A glutamine on a helix of ribose-phosphate pyrophosphokinase from Alphaproteobacteria sits at the heart of this binding site. The starting nanobody hydrogen-bonds to it through the backbone of CDR1 and CDR2 and flanks it with leucines.

Target sequence: MFDPIEVRELLIGAARAGNALTYSQMLRLLGYRFTRPKMRALCKVLDSIDQDGRVAGEPDLAVLVVRQSDGLPGQGWFVARSHLAETMKGTWPLDWEGADAKAYVKLHQEQAFEYWRER

Starting nanobody: QVQLQESGGGLVQPGGSLRLSCAASGFTFSHHLMSWVRQAPEKGLEWVSTILGSGRSSYYKDSVKGRFTVSRDNAKNTLYLQMNSLKPEDAAQYYCARIQTAGGSGPGKGKLLRGQGTQVTVSS

Modelled complex:
């Protein structure tokens, strides 16, 4: 079970430093080895942190946690794979592994870096 | 309650220009990335452009780069899309959107918060 306060503080620290973290790095900092159940539990906490942050008017932080293989968040982070499937039948999901996905992720990360750099 | 209202659409000839506006309320506008998305008949939503909350950086779908410019006026809570050199394939309903992403790598809970849109028609 992850402490959301501790996870959030690690993410804010990364945002202030202008850095992303991998899922394995996050788990290690929280005292765990990487396992699929632990990664899934971390993802649930990341979602909860971003829901709370949106209420507080803060940028998303889960975007700072990326896969070691390609430096992108997991596919569940990308909007078009989720609730938008009911209202969007578009081409957006087809680009989630290419240059557009990387640029989109970079903009979201920059939003967090700019917000937290001076806070 | 987030409210987004698009305007400025219309009919133009190929090669023409239009400027879309989006009035935003119900949230701290400058703290959020804003996007333009569009939908042509019988097609899904297509991402067009995204701009940083500060307005300092933006990114465009390849097919509109050099022709479209996204901008924002945070004092007026307004997002803009300047569209130049319009082509028939740009004809669509255009939406101003705040895209909420899902956390982590699991199945997401992302949402598209958008207005009713404004129609852009390109014909000779």
């Amino acid at each position: 079970m992850f402490d959301p306060i501790e996870v959030r503080e690690l993410l804010i620290g990364a945002a202030r430093a202008g850095n992303a973290l991998t899922y394995s790095q996050m788990l290690r900092l929280l005292g765990y080895r990487f396992t699929r159940p632990k990664m899934r539990a971390l993802c649930k906490v990341l979602d909860s942190i971003d829901q709370d942050g949106r209420v507080a008017g803060e940028p998303d932080l889960a975007v700072l946690v990326v896969r070691q293989s390609d430096g992108l968040p997991g596919q569940g982070w990308f909007v078009a794979r989720s609730h938008l499937a009911e209202t969007m039948k578009g081409t957006w999901p087809l680009d989630w592994e290419g240059a557009d996905a990387k640029a989109y992720v970079k903009l979201h990360q920059e939003q967090a870096f700019e917000y937290w750099r001076e806070r | 309650q987030v409210q987004l209202q698009e305007s400025g659409g219309g009919l133009v000839q190929p090669g023409g220009s239009l400027r879309l506006s989006c009035a935003a309320s119900g949230f701290t506008f400058s703290h959020h990335l804003m996007s333009w998305v569009r939908q042509a008949p019988e097609k899904g939503l297509e991402w067009v452009s995204t701009i940083l909350g500060s307005g300092r950086s933006s990114y465009y779908k390849d097919s509109v780069k050099g022709r479209f410019t996204v901008s924002r006026d945070n004092a007026k809570n307004t997002l803009y899309l300047q569209m130049n050199s319009l082509k028939p394939e740009d004809a669509a309903q255009y939406y101003c959107a705040r895209i909420q992403t899902a956390g982590g790598s699991g199945p997401g809970k992302g949402k598209l918060l958008r207005g009713q849109g404004t129609q852009v028609t390109v014909s000779s």

Every structure and every verdict on binding here comes from computation, not measurement. Residues are numbered sequentially along each chain, without an antibody numbering scheme.

The glutamine is target Gln111. Around it, CDR1 and CDR2 cover the helix from target Asp100 to Tyr115, while CDR3 reaches target Arg54, Trp77, Val79 and Trp92. Each candidate is built on and compared with the template, meaning the best design so far.

## Candidate 1: Gly103→Glu

Provided Gly103→Glu is present in CDR3, the binder's hold is predicted to loosen. The glycine lies close to target Asp47 and Asp50, whereas the glutamate finds no lasting partner. The binder shifts, and its Thr101 loses a backbone hydrogen bond to target Arg54. Added bulk and negative charge probably both fit poorly beside those aspartates.

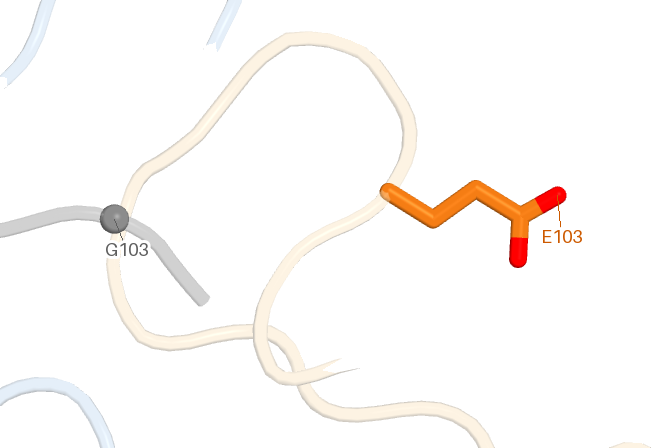
Gly103→Glu, with the old binder laid onto the new pose, shows the old side chain in gray and the new in orange, while no target residue (blue in other close-ups) is near enough to draw. The close-ups each come from a single predicted structure, whose polar contacts are dashed; the text goes by what most predictions agree on, which may be fewer bonds.

## Candidate 2: Ala102→Pro

For Ala102→Pro in CDR3, the model expects binding to stay about level. Alanine shares a backbone hydrogen bond with target Trp77; proline gives this up and rests against target Ala80. Binder Thr101 also loses its hydrogen bond to target Asp60. The new packing may offset these losses, and the template is unchanged.

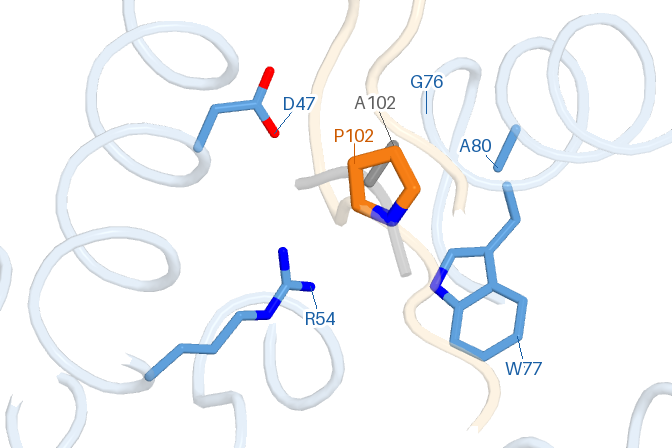
Ala102→Pro is shown with target Asp47, Arg54, Gly76, Trp77 and Ala80.

## Candidate 3: Gly53→Lys and Ser58→Ile

Following Gly53→Lys and Ser58→Ile, both in CDR2, the nanobody is predicted to bind far less tightly. In the template, the Gly53 backbone hydrogen-bonds to target Gln111, and Ser58 only grazes target Leu107. The candidate cannot be placed reliably on the target. Lysine may crowd the helix, but the effects of the edits cannot be separated, and both are dropped.

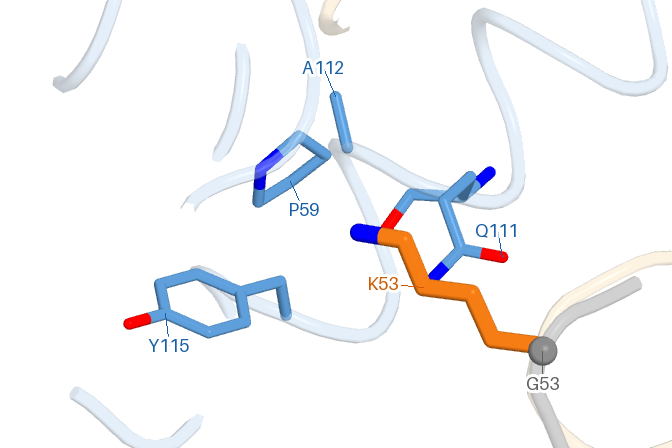
Gly53→Lys, with the candidate laid onto the template's pose, is shown beside target Pro59, Gln111, Ala112 and Tyr115.

## Candidate 4: Ser105→Leu

With Ser105→Leu in CDR3, predicted binding holds roughly steady. Serine only brushes target Met39, Cys43 and Gly76, and leucine makes no consistent contact, although some CDR2 packing rearranges. A hydrophobic side chain generally helps when it has a surface to bury against, and this one seems to find none. Serine stays.

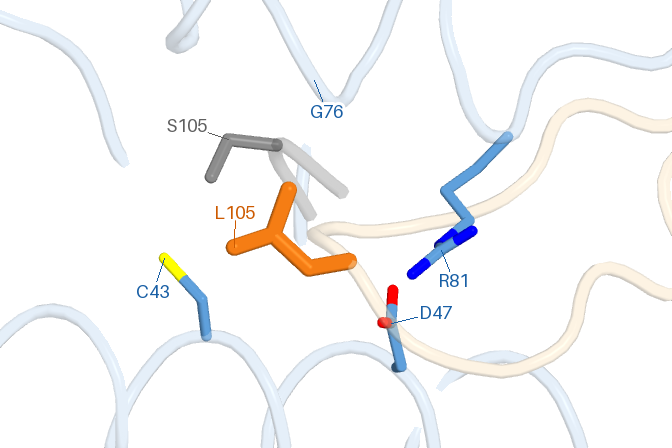
Ser105→Leu, with the old binder laid onto the new pose, appears with target Cys43, Asp47, Gly76 and Arg81.

## Candidate 5: Gly53→His

Between the template and the Gly53→His candidate, the better predicted binder is the template, by a wide margin. No trustworthy pose emerges, so the histidine's contacts are unknown. This time position 53 changes alone, which suggests that CDR2 needs glycine's small size or backbone freedom to approach target Gln111.

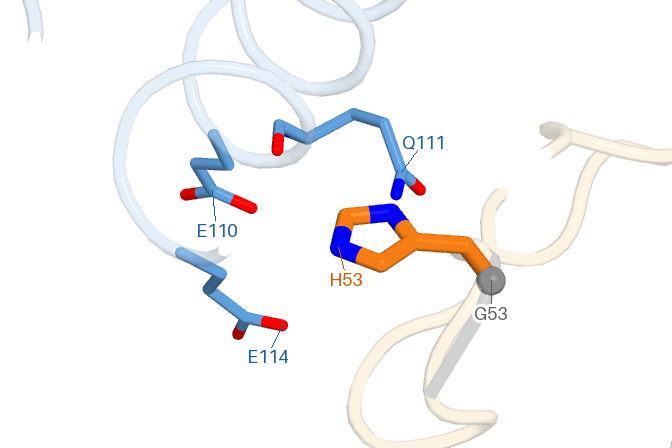
Gly53→His, with the candidate laid onto the template's pose, is shown beside target Glu110, Gln111 and Glu114.

## Candidate 6: Ile99→Glu

Once Ile99→Glu is present in CDR3, the binder's hold is predicted to tighten. Isoleucine lies against target Val79 and Trp92. Glutamate instead leans on target Leu84 and hydrogen-bonds to Tyr104. The pose shifts, bringing binder framework residue Trp47 against target Thr91 and Pro93. Despite its hydrophobic neighbours, this spot appears to reward a hydrogen-bond acceptor. The candidate becomes the template.

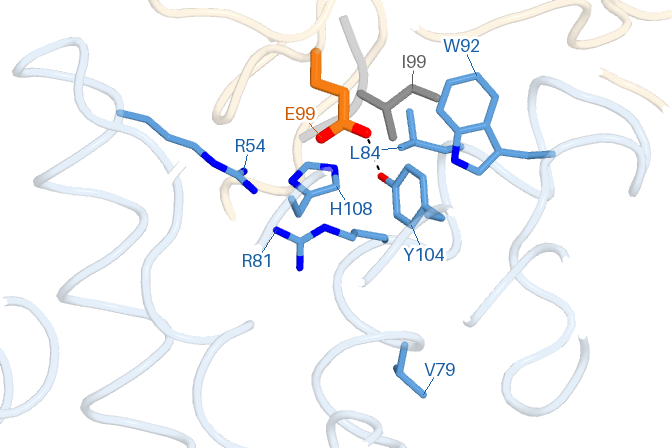
Ile99→Glu is shown among target Arg54, Val79, Arg81, Leu84, Trp92, Tyr104 and His108.

## Candidate 7: Ser35→Arg

For Ser35→Arg in CDR1, the model expects binding to fall. Serine scarcely reaches target Trp92, and arginine makes only glancing contact with target Met88, Tyr104, Leu107 and His108. Among other rearrangements, binder Leu33 loses its packing against target His108. A long, charged side chain with no acidic partner probably disturbs its neighbours for little return.

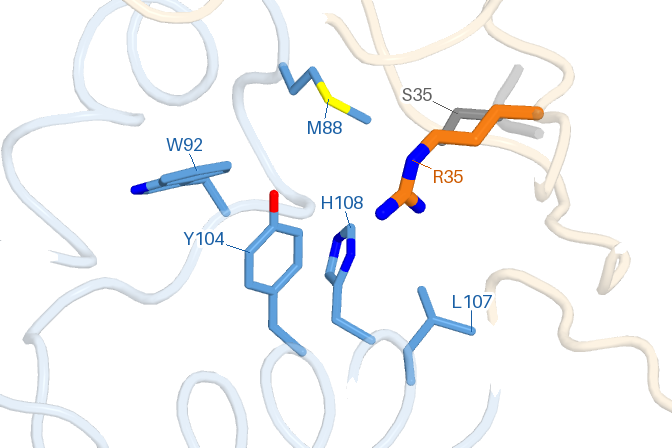
Ser35→Arg appears with target Met88, Trp92, Tyr104, Leu107 and His108.

## Candidate 8: Leu52→Tyr

Following Leu52→Tyr in CDR2, the nanobody is expected to bind much less tightly. Leucine nestles among target Leu107, Glu110, Gln111 and Glu114. The candidate adopts a different pose, with tyrosine against target Leu94, Asp100, Ala101 and Tyr104 and hydrogen-bonded to the Asp95 backbone. These new contacts likely reflect a ring that cannot fit where leucine does.

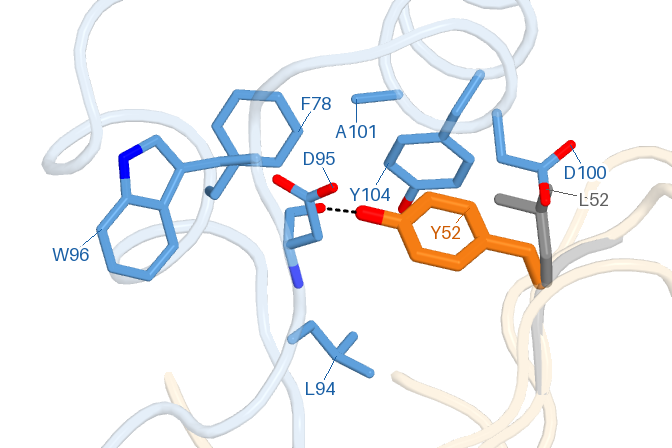
Leu52→Tyr, with the old binder laid onto the new pose, is shown near target Leu94, Asp95, Asp100, Ala101 and Tyr104.

## Candidate 9: Arg56→Ser

With Arg56→Ser in CDR2, modelled binding weakens. Arginine forms a salt bridge with target Glu114, though it also sits near the positive charge of target Arg117. Serine removes that repulsion but offers Glu114 only a hydrogen bond. The salt bridge appears to be worth more than the repulsion costs, and arginine stays.

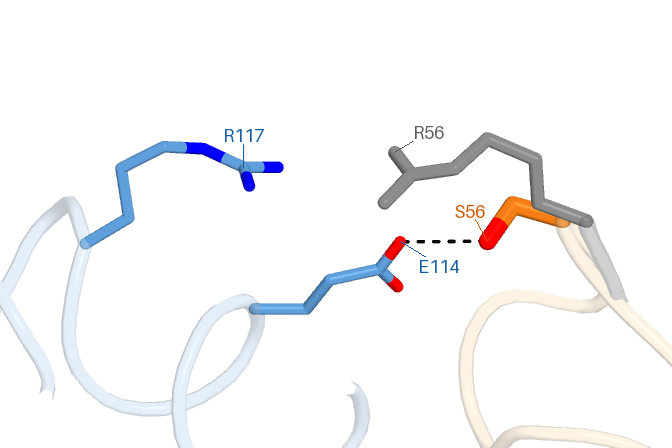
Arg56→Ser is shown with target Glu114 and Arg117.

## Candidate 10: Ser30→Phe and Ser54→Gly

Of the template and the candidate carrying Ser30→Phe and Ser54→Gly, the template is predicted to bind better. In CDR1, position 30 swaps a faint contact with target Gln111 for a faint one with Arg119. In CDR2, Ser54 hydrogen-bonds to target Glu114, which glycine can do only through its backbone. A poorly buried ring or a looser loop could be responsible, but neither edit is tested alone.

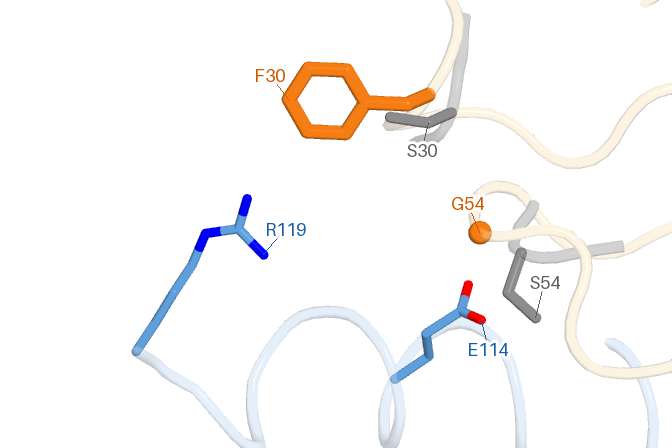
Ser54→Gly and Ser30→Phe appear with target Glu114 and Arg119.

## Candidate 11: Gly106→Leu and Gly110→Val

Provided Gly106→Leu and Gly110→Val are present in CDR3, the modelled hold on the target tightens. The glycines offer little beyond a light touch of Gly110 on target His83. Now Leu106 rests on His83, while Val110 lies against target Arg81 and shares a backbone hydrogen bond with Ala80.

Binder Lys109 also engages target Val79 and Ala80, and binder Glu99 gains a hydrogen bond to target His108 while leaving Leu84. The edits plausibly add packing surface and stiffen the loop, though neither can be credited separately. Both enter the template.

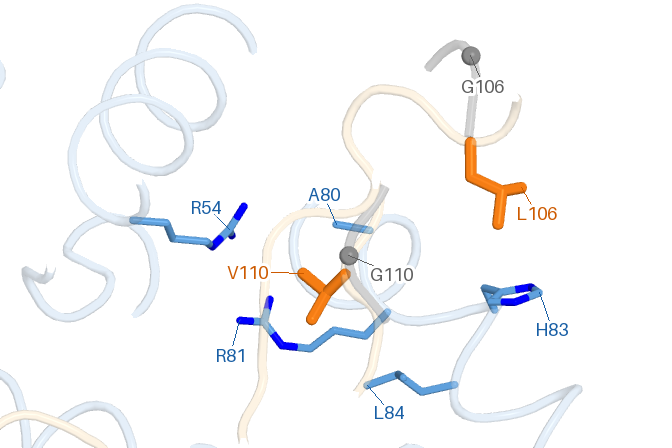
Gly110→Val and Gly106→Leu are shown with target Arg54, Ala80, Arg81, His83 and Leu84.

## Candidate 12: Glu99→Tyr

For Glu99→Tyr, the model expects binding to fall sharply. In the current template, this CDR3 glutamate forms a salt bridge with target Arg81 and hydrogen-bonds to Tyr104 and His108, despite the nearby negative charge of Asp60. The tyrosine candidate has no dependable placement. A bulky, neutral ring presumably cannot sustain that polar network, even with its hydroxyl.

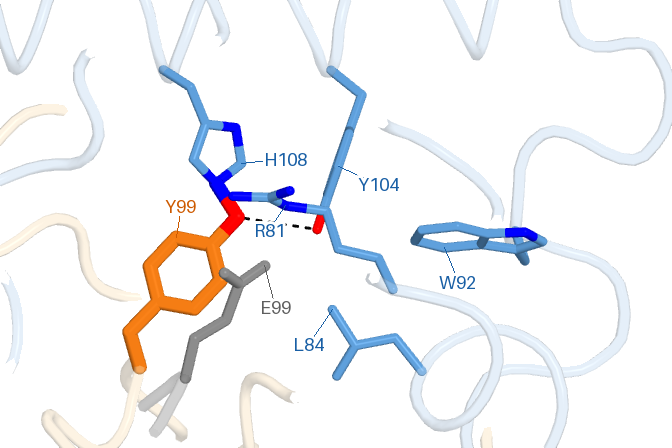
Glu99→Tyr appears among target Arg81, Leu84, Trp92, Tyr104 and His108.

## Candidate 13: Leu52→Phe and Gly108→Lys

Following Leu52→Phe in CDR2 and Gly108→Lys in CDR3, the nanobody is predicted to bind far more weakly. Leu52 sits against target Glu110, Gln111 and Glu114, while Gly108 skims target Gln51 and Ala80. The candidate's pose is too uncertain to read. The result echoes tyrosine at position 52 and hints that rings fit badly there, although the lysine may contribute.

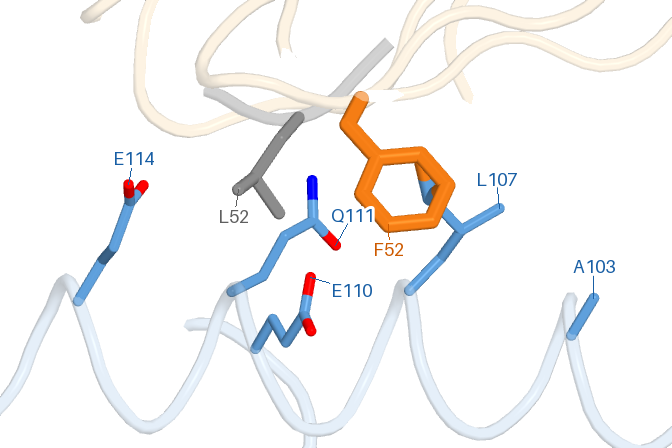
Leu52→Phe is shown with target Ala103, Leu107, Glu110, Gln111 and Glu114.

## Candidate 14: Leu33→Val

With Leu33→Val in CDR1, computed binding weakens greatly. Leucine spans target Leu107, His108 and Gln111, but the shorter valine misses His108. Farther away, binder Tyr59 loses its hydrogen bond to target Asp100, and binder Leu106 leaves target His83. Leucine's reach seems to help seat the whole interface, so even a conservative edit can be costly.

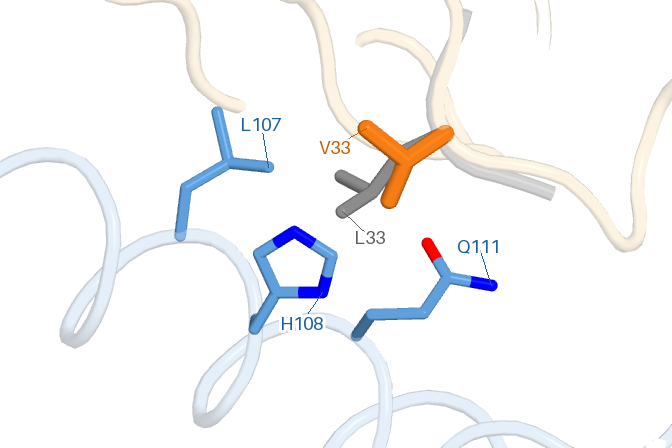
Leu33→Val is shown against target Leu107, His108 and Gln111.

## Candidate 15: Glu99→Ile

Between the template and the Glu99→Ile candidate, the template is by far the better predicted binder. Restoring the starting residue removes the salt bridge to target Arg81 and the hydrogen bonds to Tyr104 and His108, leaving a marginal contact with Tyr104. The pose shifts, and binder Leu106 parts from target His83. This supports the inference that position 99 benefits from a carboxylate.

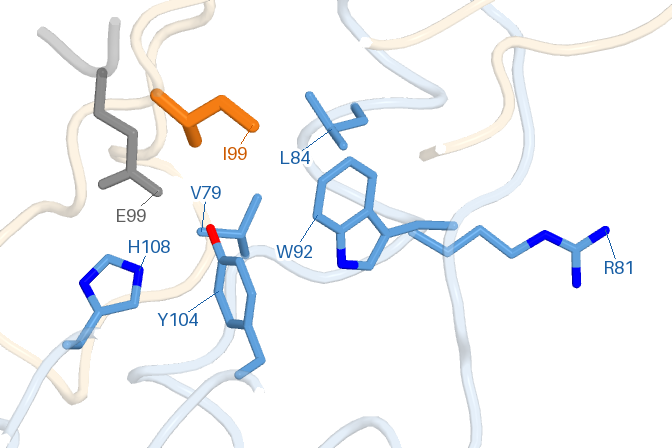
Glu99→Ile appears with target Val79, Arg81, Leu84, Trp92, Tyr104 and His108.

## Candidate 16: Ser35→Val

When Ser35→Val is present in CDR1, the binder's hold is expected to loosen. Serine has no stable target contact in this template. Valine reaches target Trp92, and binder Thr101 gains a hydrogen bond to target Arg54, so the contacts do not explain the decline. Since arginine also fares worse, a small polar residue may suit the nanobody's own structure here.

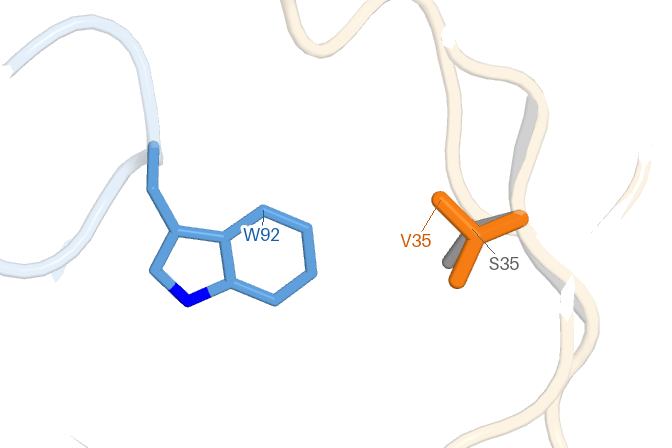
Ser35→Val is shown beside target Trp92.

## Candidate 17: Gly53→His

For Gly53→His, now on the current template, the model expects binding to fall steeply. Histidine presses against target Gln111 and Glu114, but glycine's backbone hydrogen bond to Gln111 is gone. Binder His31 also loses its hydrogen bonds to target Gln111 and Arg119 and its packing against Tyr115. The added side chain likely props neighbouring CDR1 away from the helix.

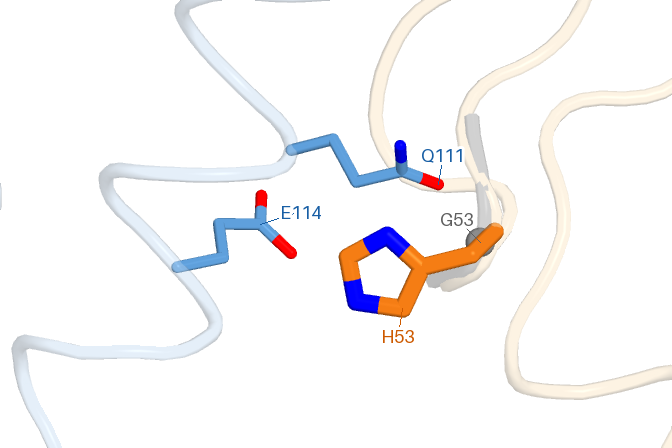
Gly53→His appears with target Gln111 and Glu114.

## Candidate 18: Leu112→Trp

Following Leu112→Trp in CDR3, the nanobody is predicted to bind more tightly. Leucine contacts target Leu84 and Met88; tryptophan keeps Leu84 and trades Met88 for Trp92. Binder Glu99 gains packing against target Leu84 and Tyr104, and binder Thr101 hydrogen-bonds to target Arg54, while a framework contact with target Thr91 is lost. The broad indole probably fills this hydrophobic patch better, and the edit is kept.

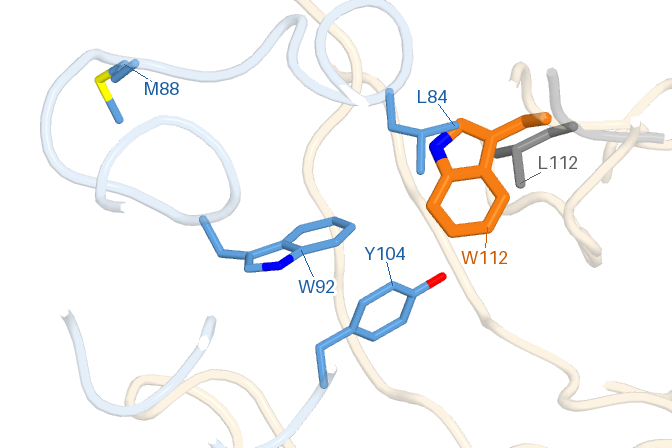
Leu112→Trp is shown with target Leu84, Met88, Trp92 and Tyr104.

## The resulting design

Candidate 18 is the best overall, carrying Ile99→Glu, Gly106→Leu, Gly110→Val and Leu112→Trp, all in CDR3. It is predicted to bind far better than the starting nanobody, and its interface is modelled with confidence.

Final sequence: QVQLQESGGGLVQPGGSLRLSCAASGFTFSHHLMSWVRQAPEKGLEWVSTILGSGRSSYYKDSVKGRFTVSRDNAKNTLYLQMNSLKPEDAAQYYCAREQTAGGSLPGKVKWLRGQGTQVTVSS

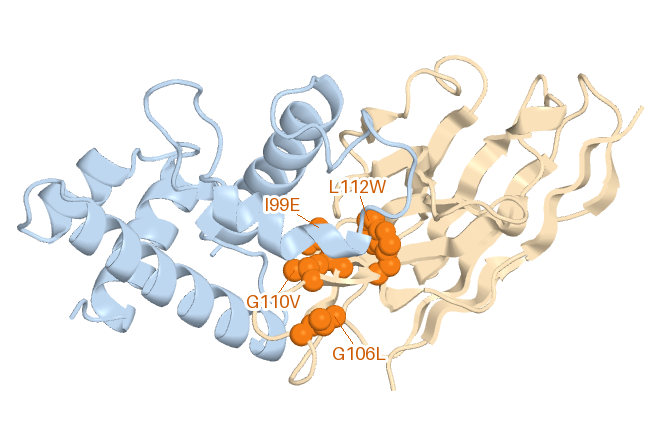
The whole final complex shows the target in pale blue and the binder in pale orange, with side chains that differ from the start as orange spheres.

## What this target wants

Along the helix bearing target Gln111, the predictions favor a close fit from CDR1 and CDR2. On the binder, that means leucine's reach at position 33, leucine rather than a ring at 52, glycine at 53, and arginine at 56 to pair with target Glu114. Binder His31, Ser54 and Tyr59 add hydrogen bonds along the same stretch.

In CDR3, they favor glutamate at 99, facing target Arg81, Tyr104 and His108, and tryptophan at 112, against target Leu84 and Trp92. Leucine at 106 and valine at 110, tested only as a pair, supply hydrophobic contact along the target from Ala80 to Leu84.

The predictions argue against adding a bulky side chain at binder position 53, putting an aromatic at 52, shortening Leu33 or replacing Glu99 with isoleucine or tyrosine, all of which come with large losses. They also disfavor enlarging Ser35, giving up the Arg56 salt bridge and placing glutamate at 103 beside the target's aspartates.